The target is a ferredoxin from Ktedonobacter.

Target sequence: MHEPIIESHLQQYTQACNYCHAVCEQTLHYCLHKGGRLLQGDCVQALIDCSQICQLTQDLTLRQSPLQERARDLCAEACHRCTQTCQQFQEDAQMHACANMCQQCATACQ

Starting nanobody, numbered sequentially along the chain: QVQLQESGGGLVQAGGSLRLSCAASGSISDLNVPGWYRQAPGKQRELVAAITVFGVPSYANSVKGRFTISRDNAANTVYLQMNSLKPEDTAVYYCNVEDDSGGGRVSDYWGQGTQVTVSS

Backbone model:
């Protein structure tokens, strides 16, 4: 097992960003169709921002852009915000799972 | 339309284990995030565990490290492995699926529940 350390970190960042992006998109769809309190406050905006920034961060990481470290910092911030907003609905399975995924992504990007 | 049946509950001594199953009949979206909930007498129902379509689980703090949620999409079944059970885990356990594949409405499906009793 002689994989470069750079490839290991690449896989970690891109998998975390990929999963978080997907779960945020699913959760956005879920919120829009369930309605009610899920549409109030910052939840929808946080989900959109997190989804878009995770996709951007994945792309920049895969291309080894000189912007990738700044992108990961922004991604960690967006994921923390998304975690906090989804945690307001902890008794909802979708929102709980999304908060957990966003927290994992924030940690991976730090 | 969709029916959920919980099973695997029972009476167990503290420190013991149980495995709950939730079998779905009918068609549900692969994109749902099923969850296990519990309700003790006189208390509100609380989320215990949920699992994403990618198989990534999440847990309430009170059960972390002791419970494991898993899903078998081919069998249309969700499991909850409960280890190191405590009297505080005594409750009726329900599974829930919210399916949003049908025309922009979220359909909320619950089972009848299965009793878990943990004696000290």

All structures and binding outcomes here are computed predictions, with no affinity measurements behind them.

The first candidate carries Ser58Thr in CDR2, where the serine hydrogen-bonds to target His96 and packs against target Asn100. The substitution is expected to reduce affinity sharply and is dropped. No reliable binding mode emerges, which suggests that even an added methyl group is hard to accommodate here.

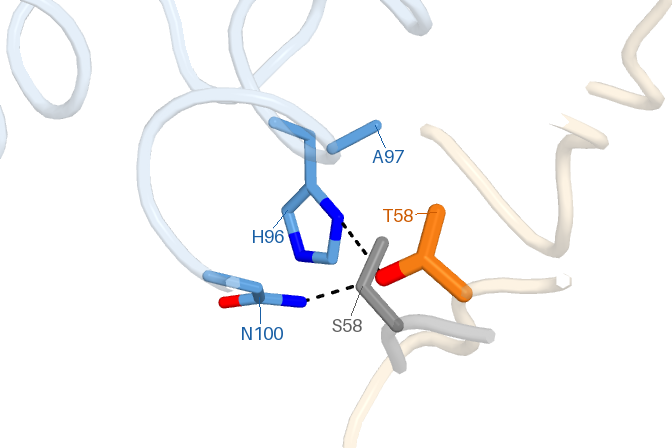
Ser58Thr beside target His96, Ala97 and Asn100, with the old side chain in gray, the new one in orange and target residues in blue. Dashes in these pictures mark polar contacts in a single prediction; the discussion ignores those that don't recur across predictions.

Glu98Asn/Val106Ile alters CDR3. Glu98 hydrogen-bonds to target Tyr30 and forms a salt bridge with target Lys34, but lies near the like-charged target Asp92; Val106 rests on target Tyr30 and His33. The predicted effect is positive, making this the best design so far. Both new residues pack on Tyr30, Ile106 retains His33, and the backbone of binder Gly104 gains a hydrogen bond to that histidine. Relief of charge repulsion or fuller hydrophobic packing may outweigh the lost salt bridge.

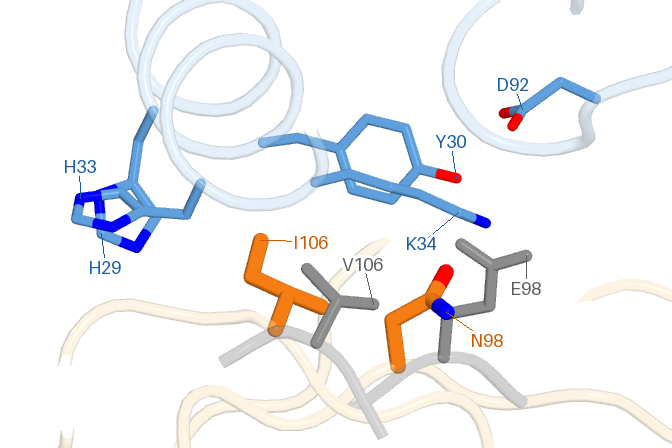
Glu98Asn/Val106Ile with target His29, Tyr30, His33, Lys34 and Asp92.

In Phe54Ile/Asn98Glu, the CDR2 ring that covers target Tyr19, Ala22 and Val23 is replaced, as is the asparagine on target Tyr30. The candidate underperforms badly in silico and cannot be docked with confidence. Because the starting design accommodates Glu98, the β-branched Ile54 is the likelier cause, though it is not tested alone.

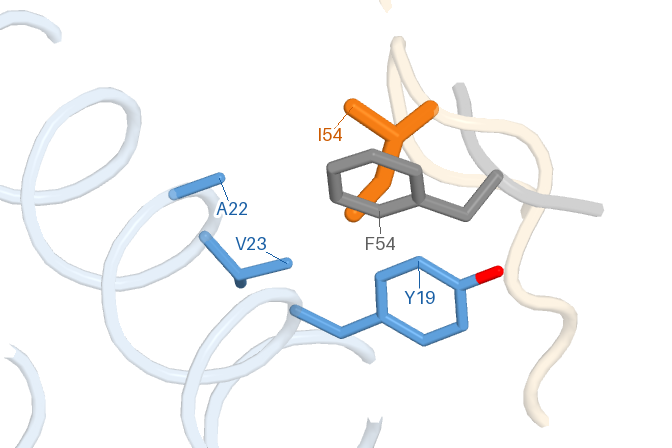
Phe54Ile with target Tyr19, Ala22 and Val23.

Ser58Gln/Arg105Lys changes the serine bonded to target His96 and a CDR3 arginine that only grazes target His33, Lys34 and Gly35. The calculation strongly disfavors the pair and finds no dependable pose. Crowding by the longer glutamine seems more plausible than harm from the conservative change at 105.

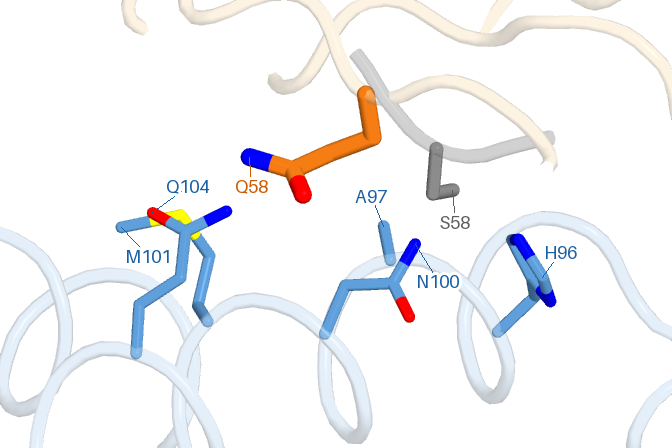
Ser58Gln with target His96, Ala97, Asn100, Met101 and Gln104.

Val33Ala shortens a CDR1 side chain that packs against target Gln94. The modelled interaction gets weaker, so valine stays. Alanine still touches Gln94 and adds a backbone hydrogen bond to it, but probably buries too little nonpolar surface to compensate.

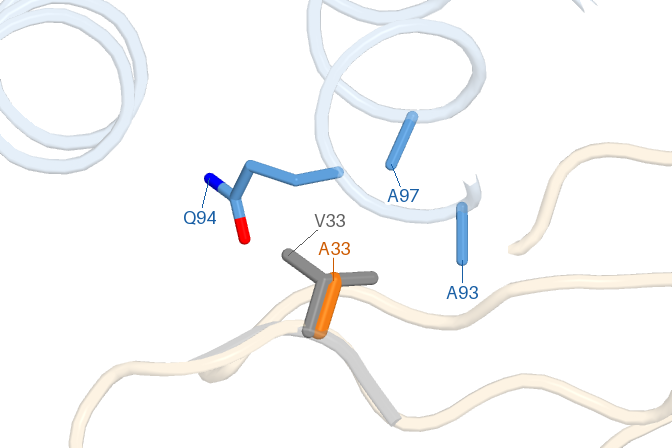
Val33Ala with target Ala93, Gln94 and Ala97.

Val33Arg/Ile106Met replaces the same valine together with the isoleucine lying on target Tyr30 and His33. The predicted effect is strongly negative, and the binding mode becomes uncertain. Both substitutions exchange a compact, branched side chain for a long, flexible one, and either could disturb the fit.

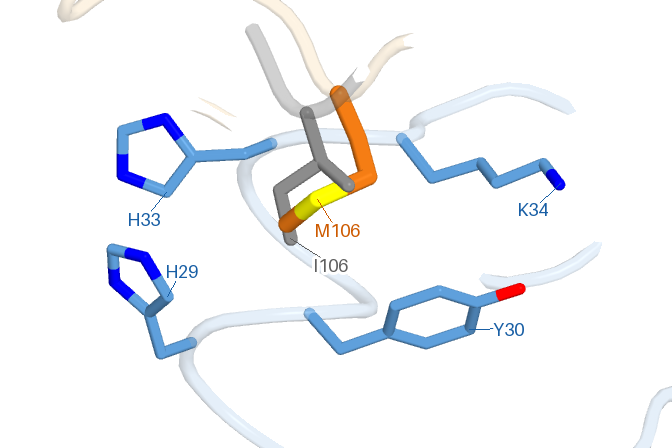
Ile106Met with target His29, Tyr30, His33 and Lys34.

Ser58Tyr puts an aromatic ring in place of the small residue contacting target His96 and Asn100. A large loss of affinity is expected. No credible pose is obtained, presumably because the ring cannot fit so close to the target helix.

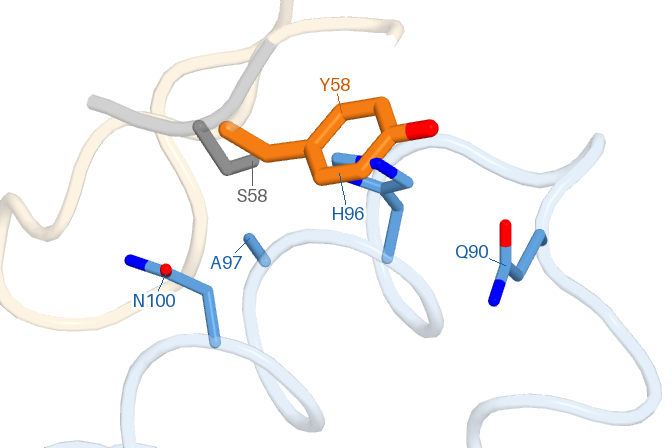
Ser58Tyr, laid onto the earlier design's pose, with target Gln90, His96, Ala97 and Asn100.

Ser58Asp gives that same contact with target His96 and Asn100 a negative charge. This candidate is heavily disfavored by the calculation. Aspartate hydrogen-bonds to both residues and to the target Ala97 backbone, and binder Val53 reaches target Gln26. However, binder Pro57 loses its backbone bond to Asn100, while binder Leu47 and Phe54 come away from target Glu91 and Val23, respectively. The larger, charged group appears to gain local bonds at the expense of the surrounding fit.

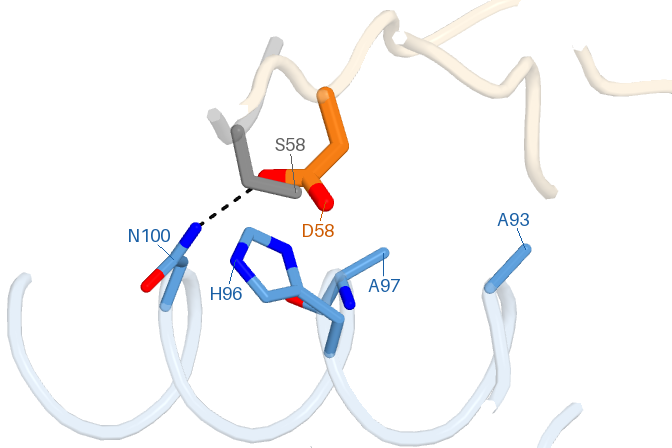
Ser58Asp with target Ala93, His96, Ala97 and Asn100.

Phe54Leu/Arg105Lys exchanges the ring on target Tyr19, Ala22 and Val23 and the arginine at the edge of the interface. Predicted affinity is essentially unchanged, and the pair is not adopted. Leu54 keeps only Tyr19, and Lys105 brushes target His33. The full aromatic footprint thus seems dispensable, and the tolerance of lysine points to Gln58 as the earlier problem.

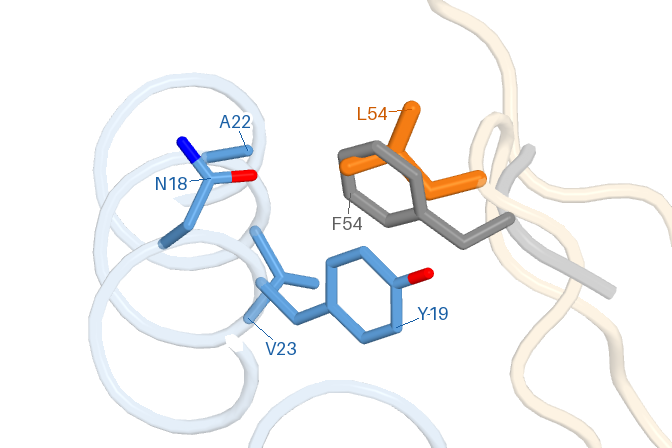
Phe54Leu with target Asn18, Tyr19, Ala22 and Val23.

Pro34Ala/Val53Ser involves a CDR1 proline with no consistent target contact and a CDR2 valine that lightly touches target Gln26. It outperforms the best design so far in silico and replaces it. Ser53 hydrogen-bonds to Gln26, a hydroxyl being a natural partner for that amide. Ala34 remains off the target, but its neighbor Val33 gains packing on target Ala93, so a change in the loop may also contribute.

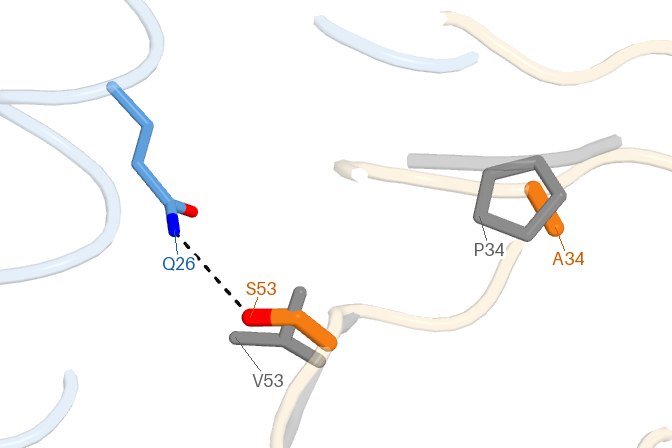
Pro34Ala/Val53Ser with target Gln26.

The next candidate is Phe54Leu/Val56Phe/Gly104Leu. Beforehand, Phe54 packs on target Tyr19 and Ala22, Val56 packs on target Tyr19 and Met101, and Gly104 skims target His33. The substitutions are expected to enhance affinity and are carried forward together. Phe56 spans Tyr19, Val23 and Met101, Leu54 lies against target Gln26, and the Leu104 backbone bonds to His33. Binder Ser58 also settles against target His96 and Ala97, although the binder loses packing from Val33 to Ala97 and from Tyr37 to target Ala93, along with a salt bridge from Asp108 to target Lys34. A ring at 56 may cover the hydrophobic patch better, but its contribution is not isolated.

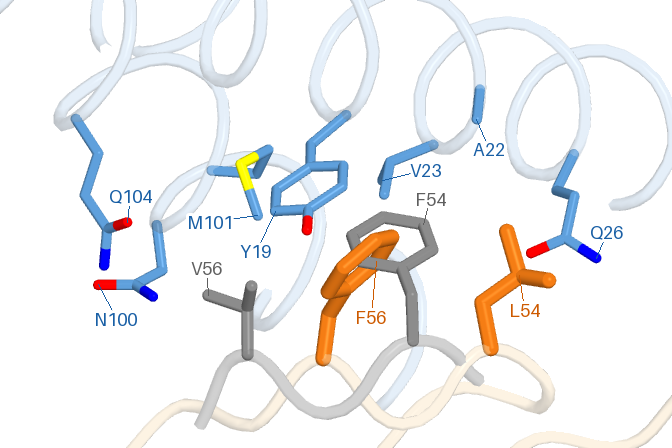
Phe54Leu/Val56Phe with target Tyr19, Ala22, Val23, Gln26, Asn100, Met101 and Gln104.

Tyr59Ser/Arg105His changes residues that make only glancing contact with target His96 and His33, respectively. The modelled interaction gets much weaker. The new side chains remain peripheral, yet binder Pro57 loses its bond to target Asn100, and binder Ser58 loses its packing on His96 and its bond to the target Ala97 backbone. Tyr59 may therefore help hold this stretch of CDR2 in position.

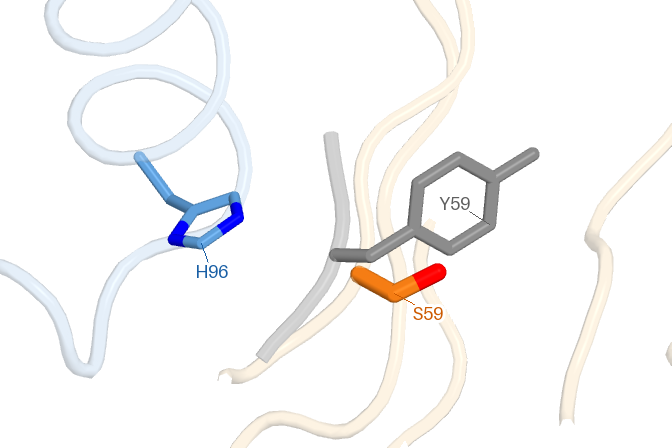
Tyr59Ser with target His96.

Asp100Glu lengthens a CDR3 side chain that hydrogen-bonds to target His29. The calculation favors it, and it becomes the best design so far. Glutamate bonds to both His29 and target His33, probably because the extra methylene brings the carboxylate within reach of the two imidazole rings.

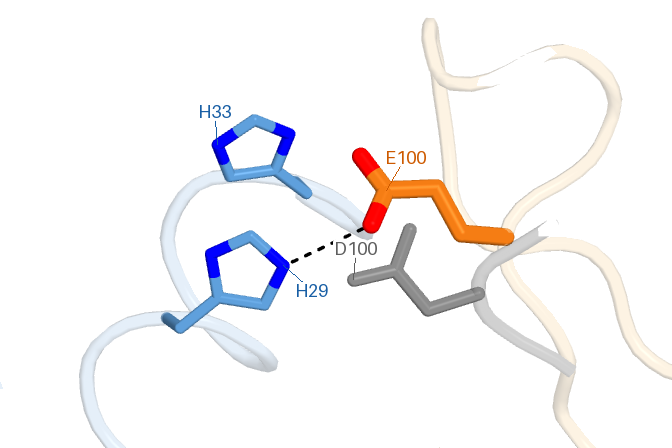
Asp100Glu with target His29 and His33.

In Gly35Asp/Leu104Ser/Ile106Ser, the binder's Gly35 and Leu104 start out in slight contact with target Ala93 and His33, respectively. Ile106 packs on target Tyr30, His33 and Lys34 and forms a backbone-to-backbone bond with His33. The candidate underperforms by a wide margin in silico, with no trustworthy pose. Removing the hydrophobic group at 106 or introducing a charge near Ala93 could each account for this.

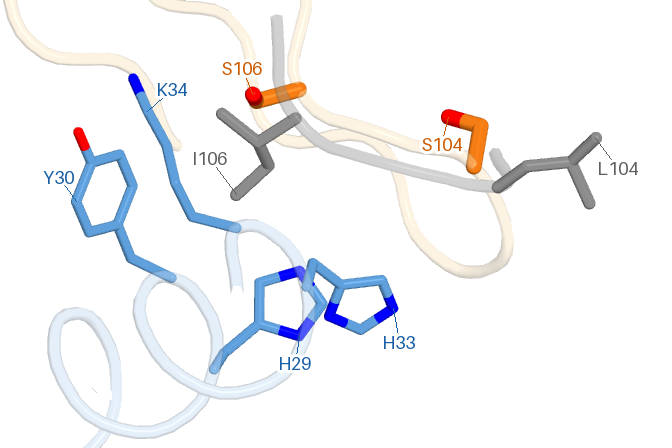
Leu104Ser/Ile106Ser with target His29, Tyr30, His33 and Lys34.

Arg105His, on its own, replaces the arginine that brushes target His33, Lys34 and Gly35. The predicted effect is neutral, and arginine is retained. Histidine adds a hydrogen bond to the His33 backbone without evident benefit. Its tolerance here implicates Tyr59Ser in the earlier loss.

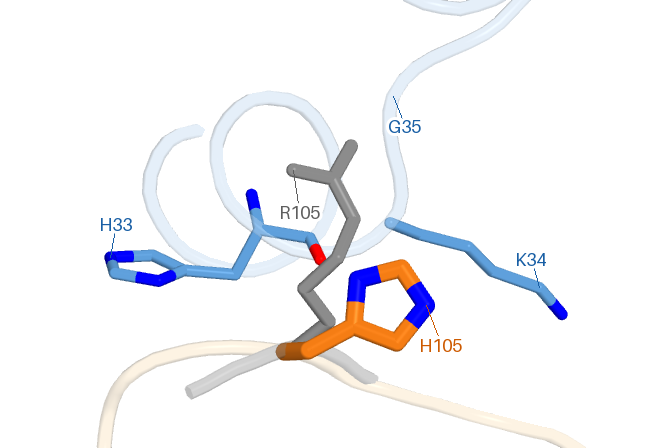
Arg105His with target His33, Lys34 and Gly35.

Ser58Arg/Asn98Arg replaces a serine now fitted against target His96, Ala97 and Asn100, and an asparagine now hydrogen-bonded to target Tyr30 and Lys34. Affinity is expected to fall steeply, and no convincing complex forms. Arg58 is probably too bulky, like the other replacements there, while Arg98 would bring positive charge close to Lys34.

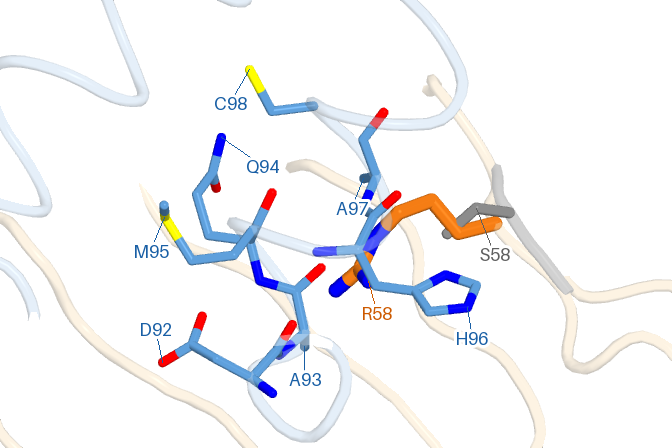
Ser58Arg, laid onto the earlier design's pose, with target residues Asp92 through Cys98.

Ile106Arg alters only the isoleucine seated on target Tyr30, His33 and Lys34. The modelled interaction weakens greatly. Arginine still packs on Tyr30 and His33, but the Lys34 contact and the backbone bond to His33 disappear, as does the bond from binder Asn98 to Lys34. Repulsion from the lysine and poorer nonpolar packing are plausible causes.

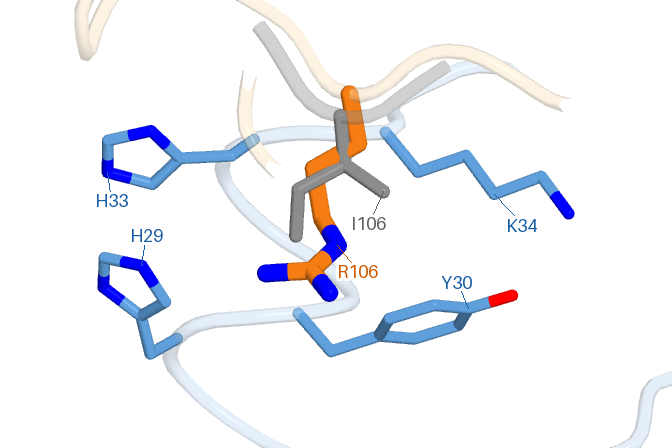
Ile106Arg with target His29, Tyr30, His33 and Lys34.

The best design overall carries Pro34Ala/Val53Ser/Phe54Leu/Val56Phe/Glu98Asn/Asp100Glu/Gly104Leu/Val106Ile. It has a confidently modelled interface and far outperforms the starting nanobody in silico.

Final sequence: QVQLQESGGGLVQAGGSLRLSCAASGSISDLNVAGWYRQAPGKQRELVAAITSLGFPSYANSVKGRFTISRDNAANTVYLQMNSLKPEDTAVYYCNVNDESGGLRISDYWGQGTQVTVSS

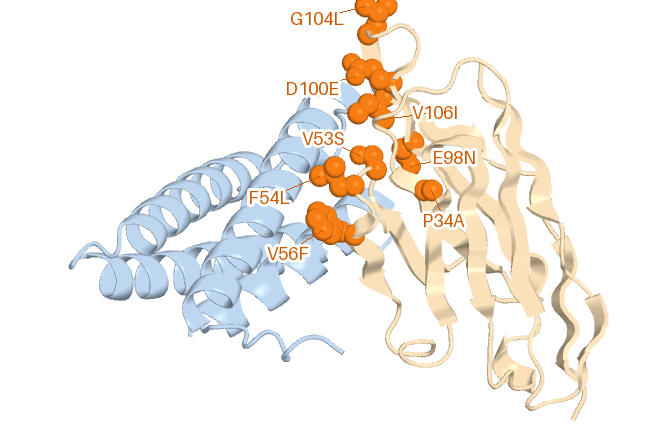
The whole final complex, with the target in pale blue, the binder in pale orange and side chains that differ from the start as orange spheres.

Against the target helix bearing His96, Ala97 and Asn100, the predictions favor a small serine at binder position 58, flanked by Pro57 with its backbone bond and by Tyr59 as a likely support. Nearby, binder Val33, Leu47 and Ala50 supply nonpolar packing around target Ala93, and binder Tyr37 bonds to the target backbone. The preferred CDR2 combination places an aromatic residue at 56 over target Tyr19, Val23 and Met101, with a hydroxyl at 53 and leucine at 54 facing target Gln26.

In CDR3, the calculation favors a neutral amide at 98 and a branched hydrophobic residue at 106 against target Tyr30 and Lys34, plus a glutamate at 100 long enough to reach target His29 and His33. Binder Asp108 pairs with Lys34, while position 105 tolerates lysine or histidine. The changes to avoid, by these predictions, are enlarging Ser58, trimming Val33 to alanine and placing a positive charge at 106. Isoleucine at 54 and serine at 59 are also suspect, although each appears only alongside another substitution.